Biochemist: The target is a 2OG-Fe(II) oxygenase from Burkholderiales.

Target sequence: MARVSQGAARSLRPDVRGDQIHWLEAGQSEACDRYLAIMEMLRIALNRGLCLGLEEYESHFAFYAPGASYLRHRDQFRHDDSRTVSVIVYLNADWLPEHGGALRLHPEGLAMRDISPVGSRIAVFLSADMLHEVLPATRDRLSLTGWFRRRA

Starting minibinder sequence: MKFFEVDFFKKDGKFKVKIKESEDKKFGDVFAKFLSSSSSSSSSSSEFELSFSGSSLFEFIEELLSLL

Co-folded model of the target and the binder:
């Protein structure tokens, strides 16, 4: 990519996370603006129904080449706990079990669960609580990953 | 709520969606209302299915998938 700083970035720790990411910013394209507007409506709905106090939404595309993975983590940072709801939209056509690439969830007090990254699937979880990882796949794996945030 | 997972598909010209939840239906119910202004549903303890004529989110995702 000719201009990495404008919205695409290679992971800083490829031994920890192996994805390449592209942040969505308002004004990048008509498609990006449509998505951000849709997610703004979801933010309002979540606040109304669950009183979560969500103030903004941030998201990026995440691309994993075959064999790339992401070690177990939570989405909140040690010094920034504003991320509240994680949303992952999967964009992979014709995904089969043998392709691998599951999102592996380790919910506290429940059995581990693998979620295959089948196109048109959406996974949603609380950012503070959900320990998770991305298992390696045998093909390119694409998702649109984002977070609703509040100000602590 | 720990997590929930949403699958959507088309059947007979309408969007169908399945929502699976791990413990708490509150999150899934809000998301389902966001997706649809009205619905008919069938449900089990951790899963339910809705029908609706359209959703801007699912239409966007379908368009994006057709380009990839």
């Amino acid at each position: 990519m000719a201009r990495v700083s404008q919205g695409a970035a290679r992971s800083l720790r490829p031994d920890v996370r192996g994805d390449q990411i592209h942040w969505l910013e308002a004004g990048q394209s008509e498609a990006c603006d449509r998505y951000l507007a849709i997610m703004e409506m979801l933010r309002i709905a979540l606040n109304r129904g669950l009183c979560l106090g969500l103030e903004e939404y941030e998201s990026h595309f995440a691309f994993y080449a075959p064999g790339a993975s992401y070690l177990r983590h939570r989405d909140q940072f040690r010094h920034d706990d504003s991320r509240t709801v994680s949303v992952i939209v999967y964009l992979n056509a014709d995904w089969l079990p043998e392709h691998g690439g599951a999102l592996r969830l380790h919910p506290e007090g429940l059995a581990m669960r693998d979620i295959s990254p089948v196109g048109s699937r959406i996974a949603v979880f609380l950012s503070a609580d959900m320990l998770h990882e991305v298992l390696p796949a045998t093909r390119d794996r694409l998702s649109l990953t984002g977070w609703f945030r509040r100000r602590a | 709520m720990k997590f929930f997972e949403v699958d959507f598909f088309k059947k007979d010209g309408k969007f169908k969606v399945k929502i699976k939840e791990s413990e708490d239906k509150k999150f899934g119910d809000v998301f389902a209302k966001f997706l649809s202004s009205s619905s008919s549903s069938s449900s089990s303890s951790s899963e339910f299915e809705l029908s609706f004529s359209g959703s801007s989110l699912f239409e966007f995702i379908e368009e994006l998938l057709s380009l990839l």

Structural biologist: Every structure and binding outcome here is a computed prediction, not a measurement.

Biochemist: In the first round, does predicted affinity improve with leucine in place of the binder's Phe34 and tyrosine in place of Leu65?

Structural biologist: No, predicted affinity drops, so the starting design remains the running best. Phe34 normally rests against target Met41, Leu42 and Ala45, and Leu65 against target Leu91, Gly119 and Ser120. The variant has no reliable placement, so I can't separate the two mutations.

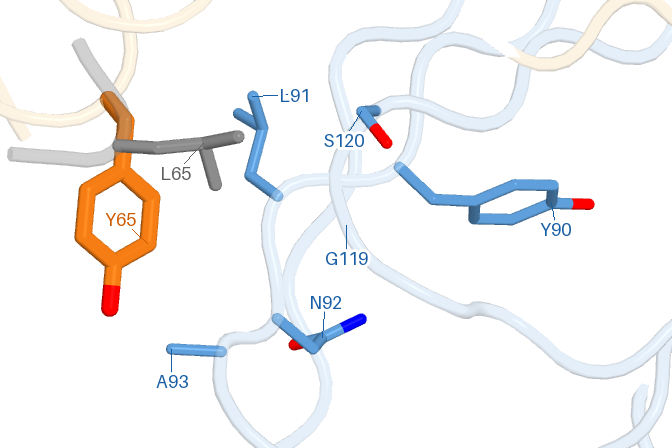
Tyrosine (orange) in place of binder Leu65 (gray), overlaid on the earlier pose, with target residues including Leu91, Gly119 and Ser120 in blue. Each close-up shows one of several predicted models, with close polar atoms joined by dashes; the discussion ignores those that don't recur across predictions.

Biochemist: Is tyrosine in place of Phe3 expected to make the binder stickier?

Structural biologist: Yes, stickier in the prediction, and it becomes the running best. The ring keeps target Leu105, Arg113 and Met130 and trades Ile115 for Phe125. An aromatic ring with a polar tip may suit this partly oily, partly charged patch.

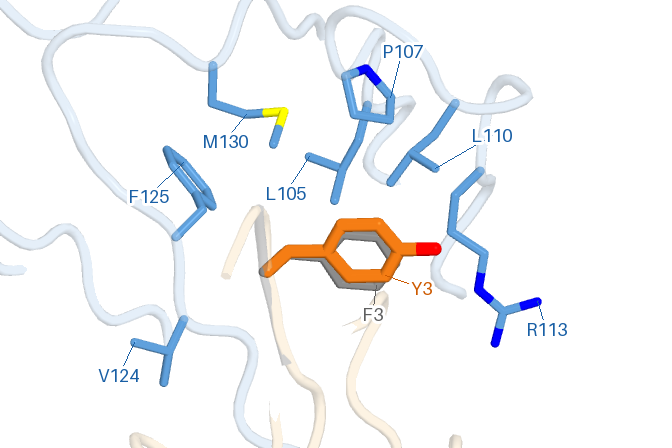
Tyrosine in place of binder Phe3, with target Leu105, Arg113, Phe125 and Met130.

Biochemist: Any predicted benefit from leucine in place of both Phe34 and Glu63 on the binder?

Structural biologist: None. The pair is a large predicted liability and is dropped. It removes the ring lying on target Met41 and Leu42, and the charge that forms a salt bridge with target Arg34. Either loss could matter, but the new contacts are uncertain.

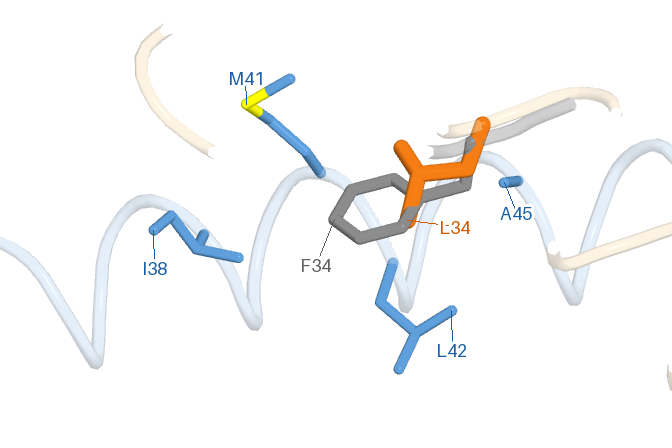
Leucine in place of binder Phe34, with target Ile38, Met41, Leu42 and Ala45.

Biochemist: Could you tell me whether tryptophan in place of binder Phe34 improves modelled affinity?

Structural biologist: No, modelled affinity drops, so phenylalanine stays. Tryptophan keeps the old contacts and adds target Ile38, but binder Phe60 loses target Arg34, and binder Ile61 loses target Ile122. The bigger ring may nudge the binder's second helix out of position.

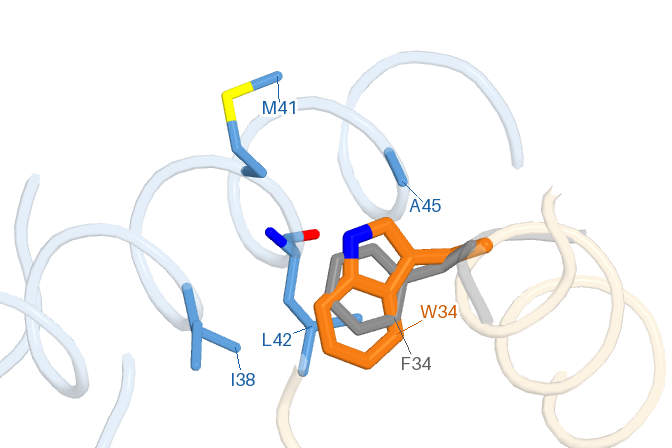
Tryptophan in place of binder Phe34, with target Ile38, Met41, Leu42 and Ala45.

Biochemist: Is the binder predicted to be stickier with tryptophan in place of Phe58 and methionine in place of Phe60?

Structural biologist: No, it's predicted to be far less sticky, and neither is kept. Phe58 only grazes target Ile122, whereas Phe60 lies against target Ala31, Arg34, Tyr35 and Ile38. That makes losing Phe60 my suspect, though the mutations come together and yield no dependable pose.

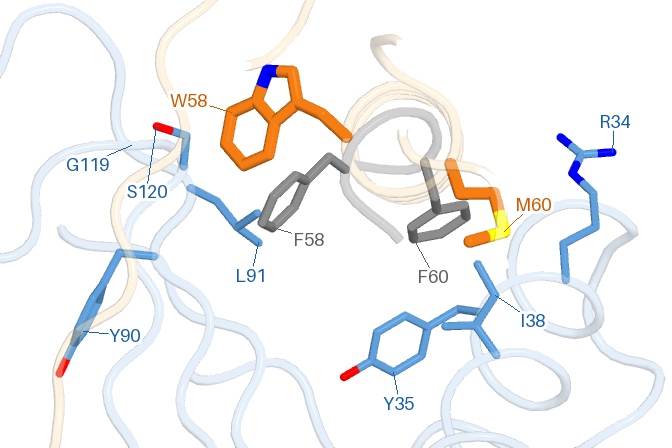
Methionine in place of binder Phe60 and tryptophan in place of Phe58, with target Arg34, Tyr35, Ile38 and Ser120.

Biochemist: Any computed benefit from arginine in place of binder Glu5?

Structural biologist: None. It's a predicted liability, so glutamate stays. Glu5, on the binder's first strand, forms a salt bridge with target Arg113. Arginine gives that up and brings a positive charge beside target Arg121, where repulsion is likely.

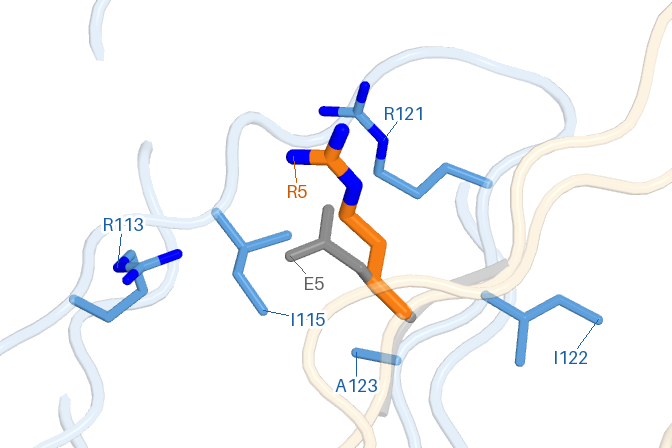
Arginine in place of binder Glu5, with target Arg113, Ile115 and Arg121.

Biochemist: Does predicted affinity improve with glutamine in place of binder Glu63 and methionine in place of Leu65?

Structural biologist: No, predicted affinity is about steady, and the running best stands. Glutamine replaces the salt bridge to target Arg34 with a hydrogen bond. Methionine keeps target Leu91, Gly119 and Ser120 and adds Ala93. Together they seem to do much the same job as the originals.

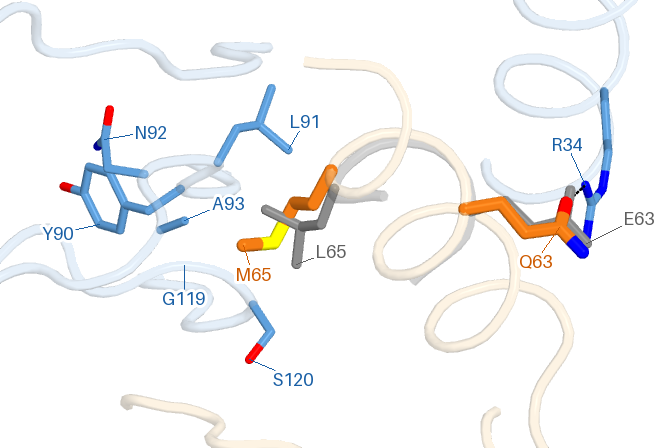
Methionine in place of binder Leu65 and glutamine in place of Glu63, with target Arg34, Leu91 and Ala93.

Biochemist: Should we expect a stickier binder with glutamine in place of Val6 and tryptophan in place of Phe27?

Structural biologist: No, far less sticky as modelled, so both are discarded. Val6 pairs backbone to backbone with target Ile122, and Phe27 sits among target Leu50, Leu52 and Leu126. Polarity in the strand or bulk among those leucines could be disruptive, but without a trustworthy pose I can't tell.

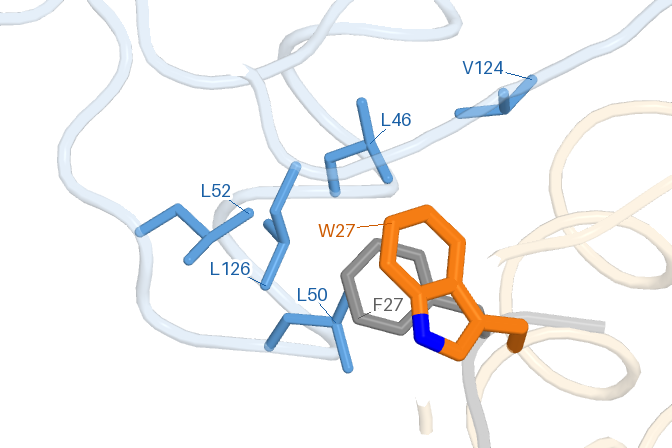
Tryptophan in place of binder Phe27, with target Leu50, Leu52 and Leu126.

Biochemist: Any predicted gain from histidine in place of binder Phe4 and serine in place of Asp7?

Structural biologist: None. They're a heavy computed liability and aren't retained. Phe4 covers target Val124 and bonds to its backbone, while Asp7 forms a salt bridge with target Arg121. The variant's position is unresolved, but it plausibly sacrifices both hydrophobic contact and charge pairing.

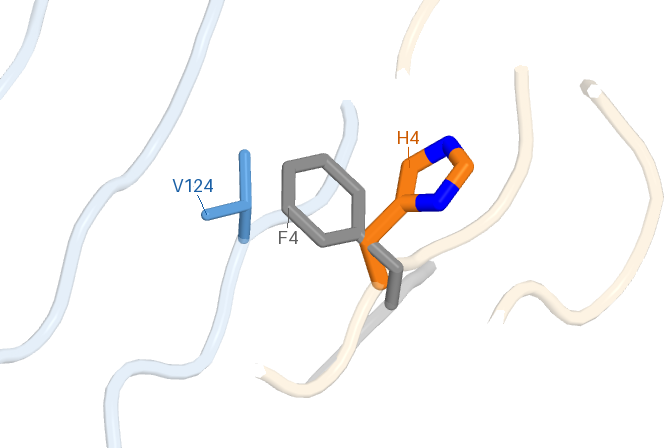
Histidine in place of binder Phe4, with target Val124.

Biochemist: Do isoleucine in place of binder Glu23 and valine in place of Leu57 raise computed affinity?

Structural biologist: No, computed affinity falls sharply, leaving the running best unchanged. Glu23, in a loop, touches target Leu110, and Leu57, in the second helix, meets target Ile38. Valine is shorter and less suited to helices, but this round gives no reliable structure to assign blame from.

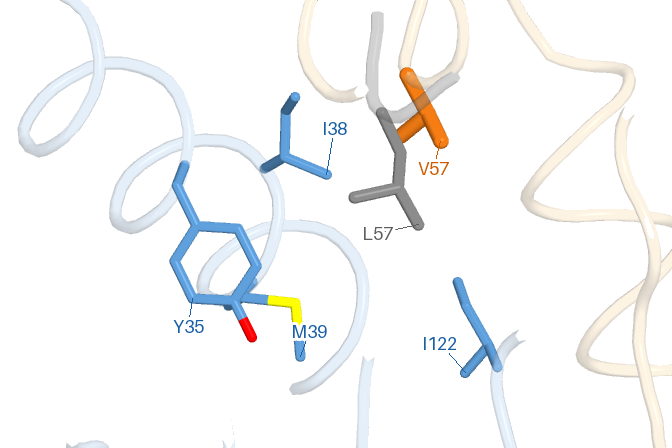
Valine in place of binder Leu57, with target Tyr35, Ile38, Met39 and Ile122.

Biochemist: Is the modelled binder stickier with tryptophan in place of Leu57 and methionine in place of Leu64?

Structural biologist: No, less sticky in the prediction, so both leucines stay. Tryptophan reaches beyond target Ile38 to Tyr35, Met39, Val89 and Ile122, and methionine keeps target Phe61 and Leu91. However, binder Phe60, Ile61 and Leu65 lose target Arg34, Ile122 and Ser120, respectively. The added bulk may come at its neighbours' expense.

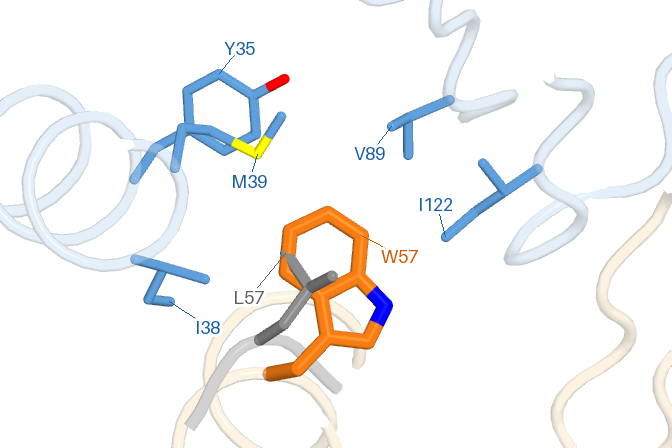
Tryptophan in place of binder Leu57, with target Tyr35, Ile38, Met39, Val89 and Ile122.

Biochemist: Any expected benefit from isoleucine in place of binder Phe8 and glutamine in place of Glu59?

Structural biologist: None. It's a severe predicted liability, and neither carries forward. Phe8 leans on target Ser120 and hydrogen-bonds to it through the backbone, while Glu59 hardly reaches target Arg34. I suspect the strand mutation, but it isn't isolated and the complex can't be modelled with confidence.

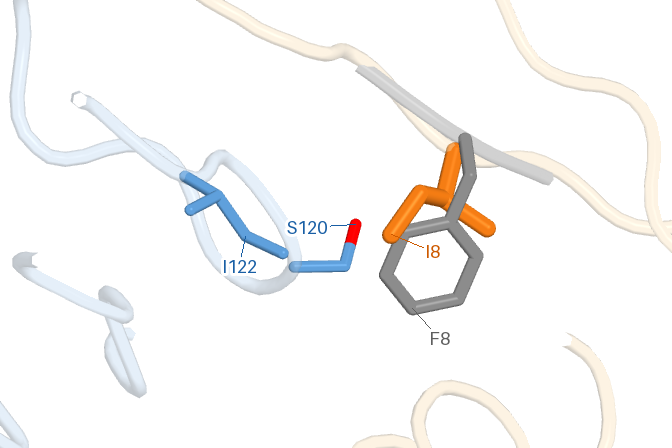
Isoleucine in place of binder Phe8, with target Ser120 and Ile122.

Biochemist: Can you tell me whether alanine in place of binder Lys2 and methionine in place of Phe4 improve predicted affinity?

Structural biologist: Yes, predicted affinity improves, and both join Tyr3 in the running best. Alanine gives up lysine's contact with target Leu110 and its hydrogen bond to the backbone of target Glu108. Methionine preserves the packing and backbone bond with target Val124. These contacts don't explain the gain, and neither mutation can take sole credit.

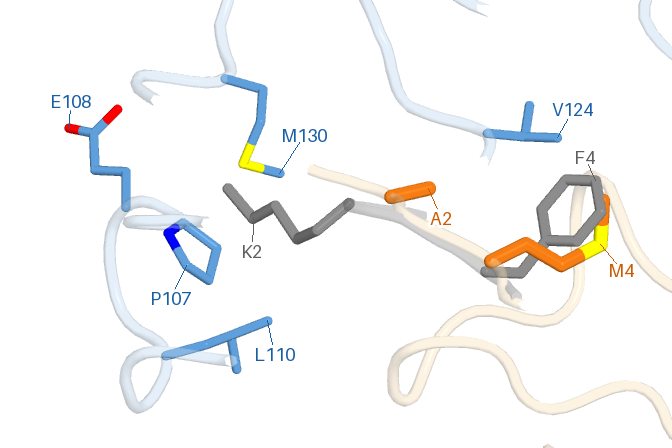
Alanine in place of binder Lys2 and methionine in place of Phe4, with target Glu108, Leu110 and Val124.

Biochemist: Is glutamate in place of Lys26 predicted to make the binder stickier?

Structural biologist: No, about equally sticky as computed, so lysine stays. This loop residue goes from brushing target Leu50 to resting against it. Neither version forms a salt bridge with the target, which may be why reversing the charge matters little.

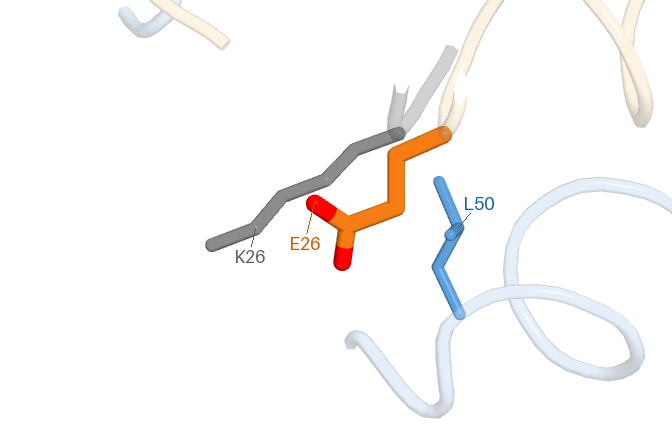
Glutamate in place of binder Lys26, with target Leu50.

Biochemist: Any modelled benefit from tryptophan in place of binder Met4?

Structural biologist: None. It's a large predicted liability, and methionine stays. Tryptophan keeps the bond and packing with target Val124 and adds Phe125, but binder Tyr3 loses target Pro107, and binder Phe27 loses target Leu126. A site that accommodates phenylalanine or methionine may be too tight for the double ring.

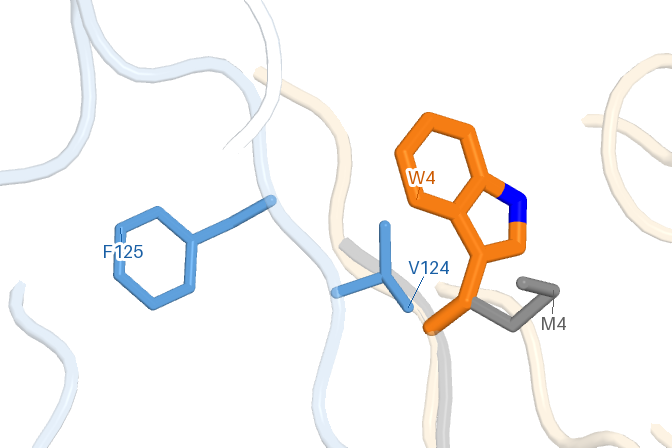
Tryptophan in place of binder Met4, with target Val124 and Phe125.

Biochemist: Does computed affinity improve with asparagine in place of binder Met1 and threonine in place of Ser53?

Structural biologist: Yes, computed affinity improves greatly, and both enter the running best. Asparagine keeps target Pro107, leaves Asp129 and Met130, and hydrogen-bonds to the backbone of target Glu108. Threonine settles against target Met41, whereas serine has no consistent contact. Either new contact could contribute, or both.

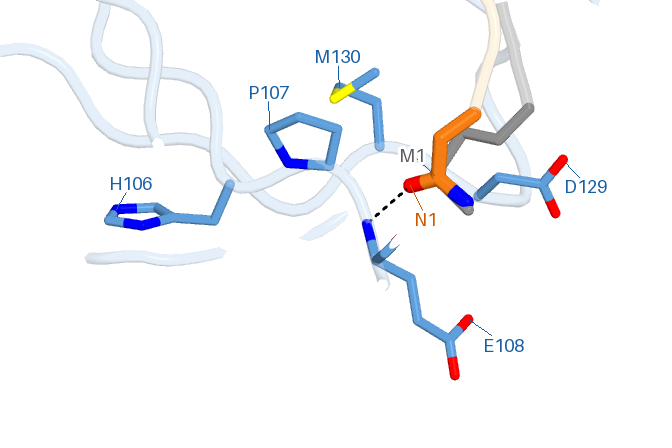
Asparagine in place of binder Met1, with target Pro107, Glu108, Asp129 and Met130.

Biochemist: Are glutamine in place of Glu5 and leucine in place of Ile61 expected to make the binder stickier?

Structural biologist: No, less sticky by prediction, so neither is adopted. Glutamine loses the salt bridges to target Arg113 and Arg121, and leucine only skims target Val89 and Ser120, where isoleucine packs. This fits the earlier hint that position 5 needs negative charge, though looser packing could also be responsible.

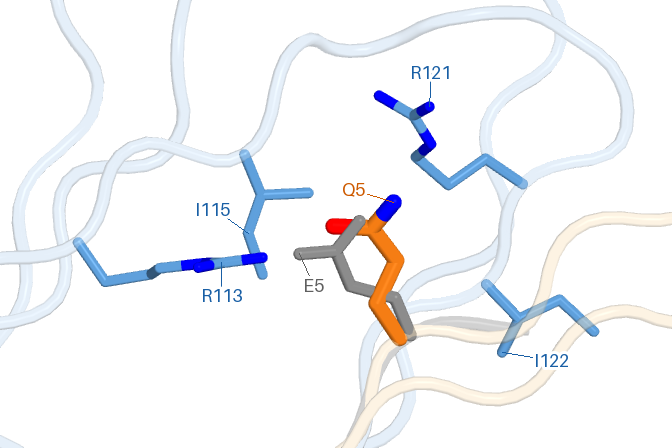
Glutamine in place of binder Glu5, with target Arg113, Ile115 and Arg121.

Biochemist: Any predicted benefit from leucine in place of binder Phe34 on its own?

Structural biologist: None. It's a major predicted liability, so phenylalanine stays. Leucine keeps target Met41 and Leu42 but loses Ile38, while binder Leu57 loses target Tyr35 and binder Leu64 loses target Phe61. Since tryptophan also fares worse, phenylalanine's size and shape seem to fit best. This mutation may also have hurt the earlier pairs containing it.

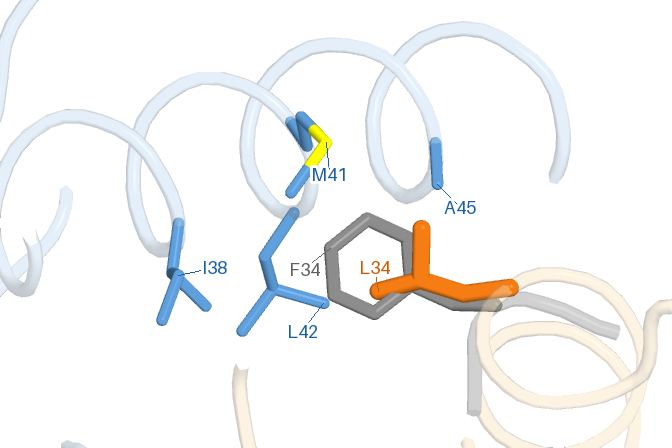
Leucine in place of binder Phe34, with target Ile38, Met41, Leu42 and Ala45.

Biochemist: Which design is best overall?

Structural biologist: The one carrying Asn1, Ala2, Tyr3, Met4 and Thr53. It's predicted to bind far better than the start, with a confidently modelled interface.

Final sequence: NAYMEVDFFKKDGKFKVKIKESEDKKFGDVFAKFLSSSSSSSSSSSEFELSFTGSSLFEFIEELLSLL

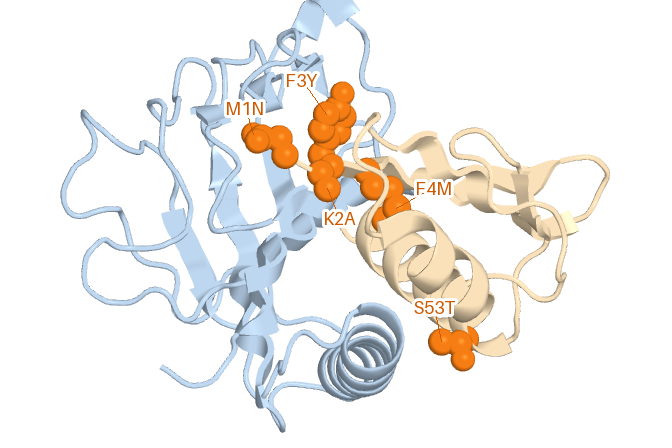
The final complex, with the target pale blue, the binder pale orange and side chains that differ from the start as orange spheres.

Biochemist: So what does this target want from a binder?

Structural biologist: The predictions favor a strand whose Met4, Val6 and Phe8 pair with the backbone of target Val124, Ile122 and Ser120. Along it, they favor tyrosine at binder position 3 and acidic side chains at 5 and 7, facing the patch formed by target Arg113 and Arg121. Ala2 with Met4, and Asn1 with Thr53, are supported only as pairs.

On the binder's helices, they favor a hydrophobic face: phenylalanines at 27, 31, 34 and 60, with aliphatic Val30, Leu57, Ile61 and Leu64, covering the target's helix from Ala31 to Leu50 and nearby strands. Binder positions 26, 63 and 65 appear more tolerant.

They argue against tryptophan at binder positions 4 and 34, and possibly 57, even though it touches more of the target. They also argue against shrinking binder Phe34 to leucine, or putting positive charge at position 5 beside the target's arginines.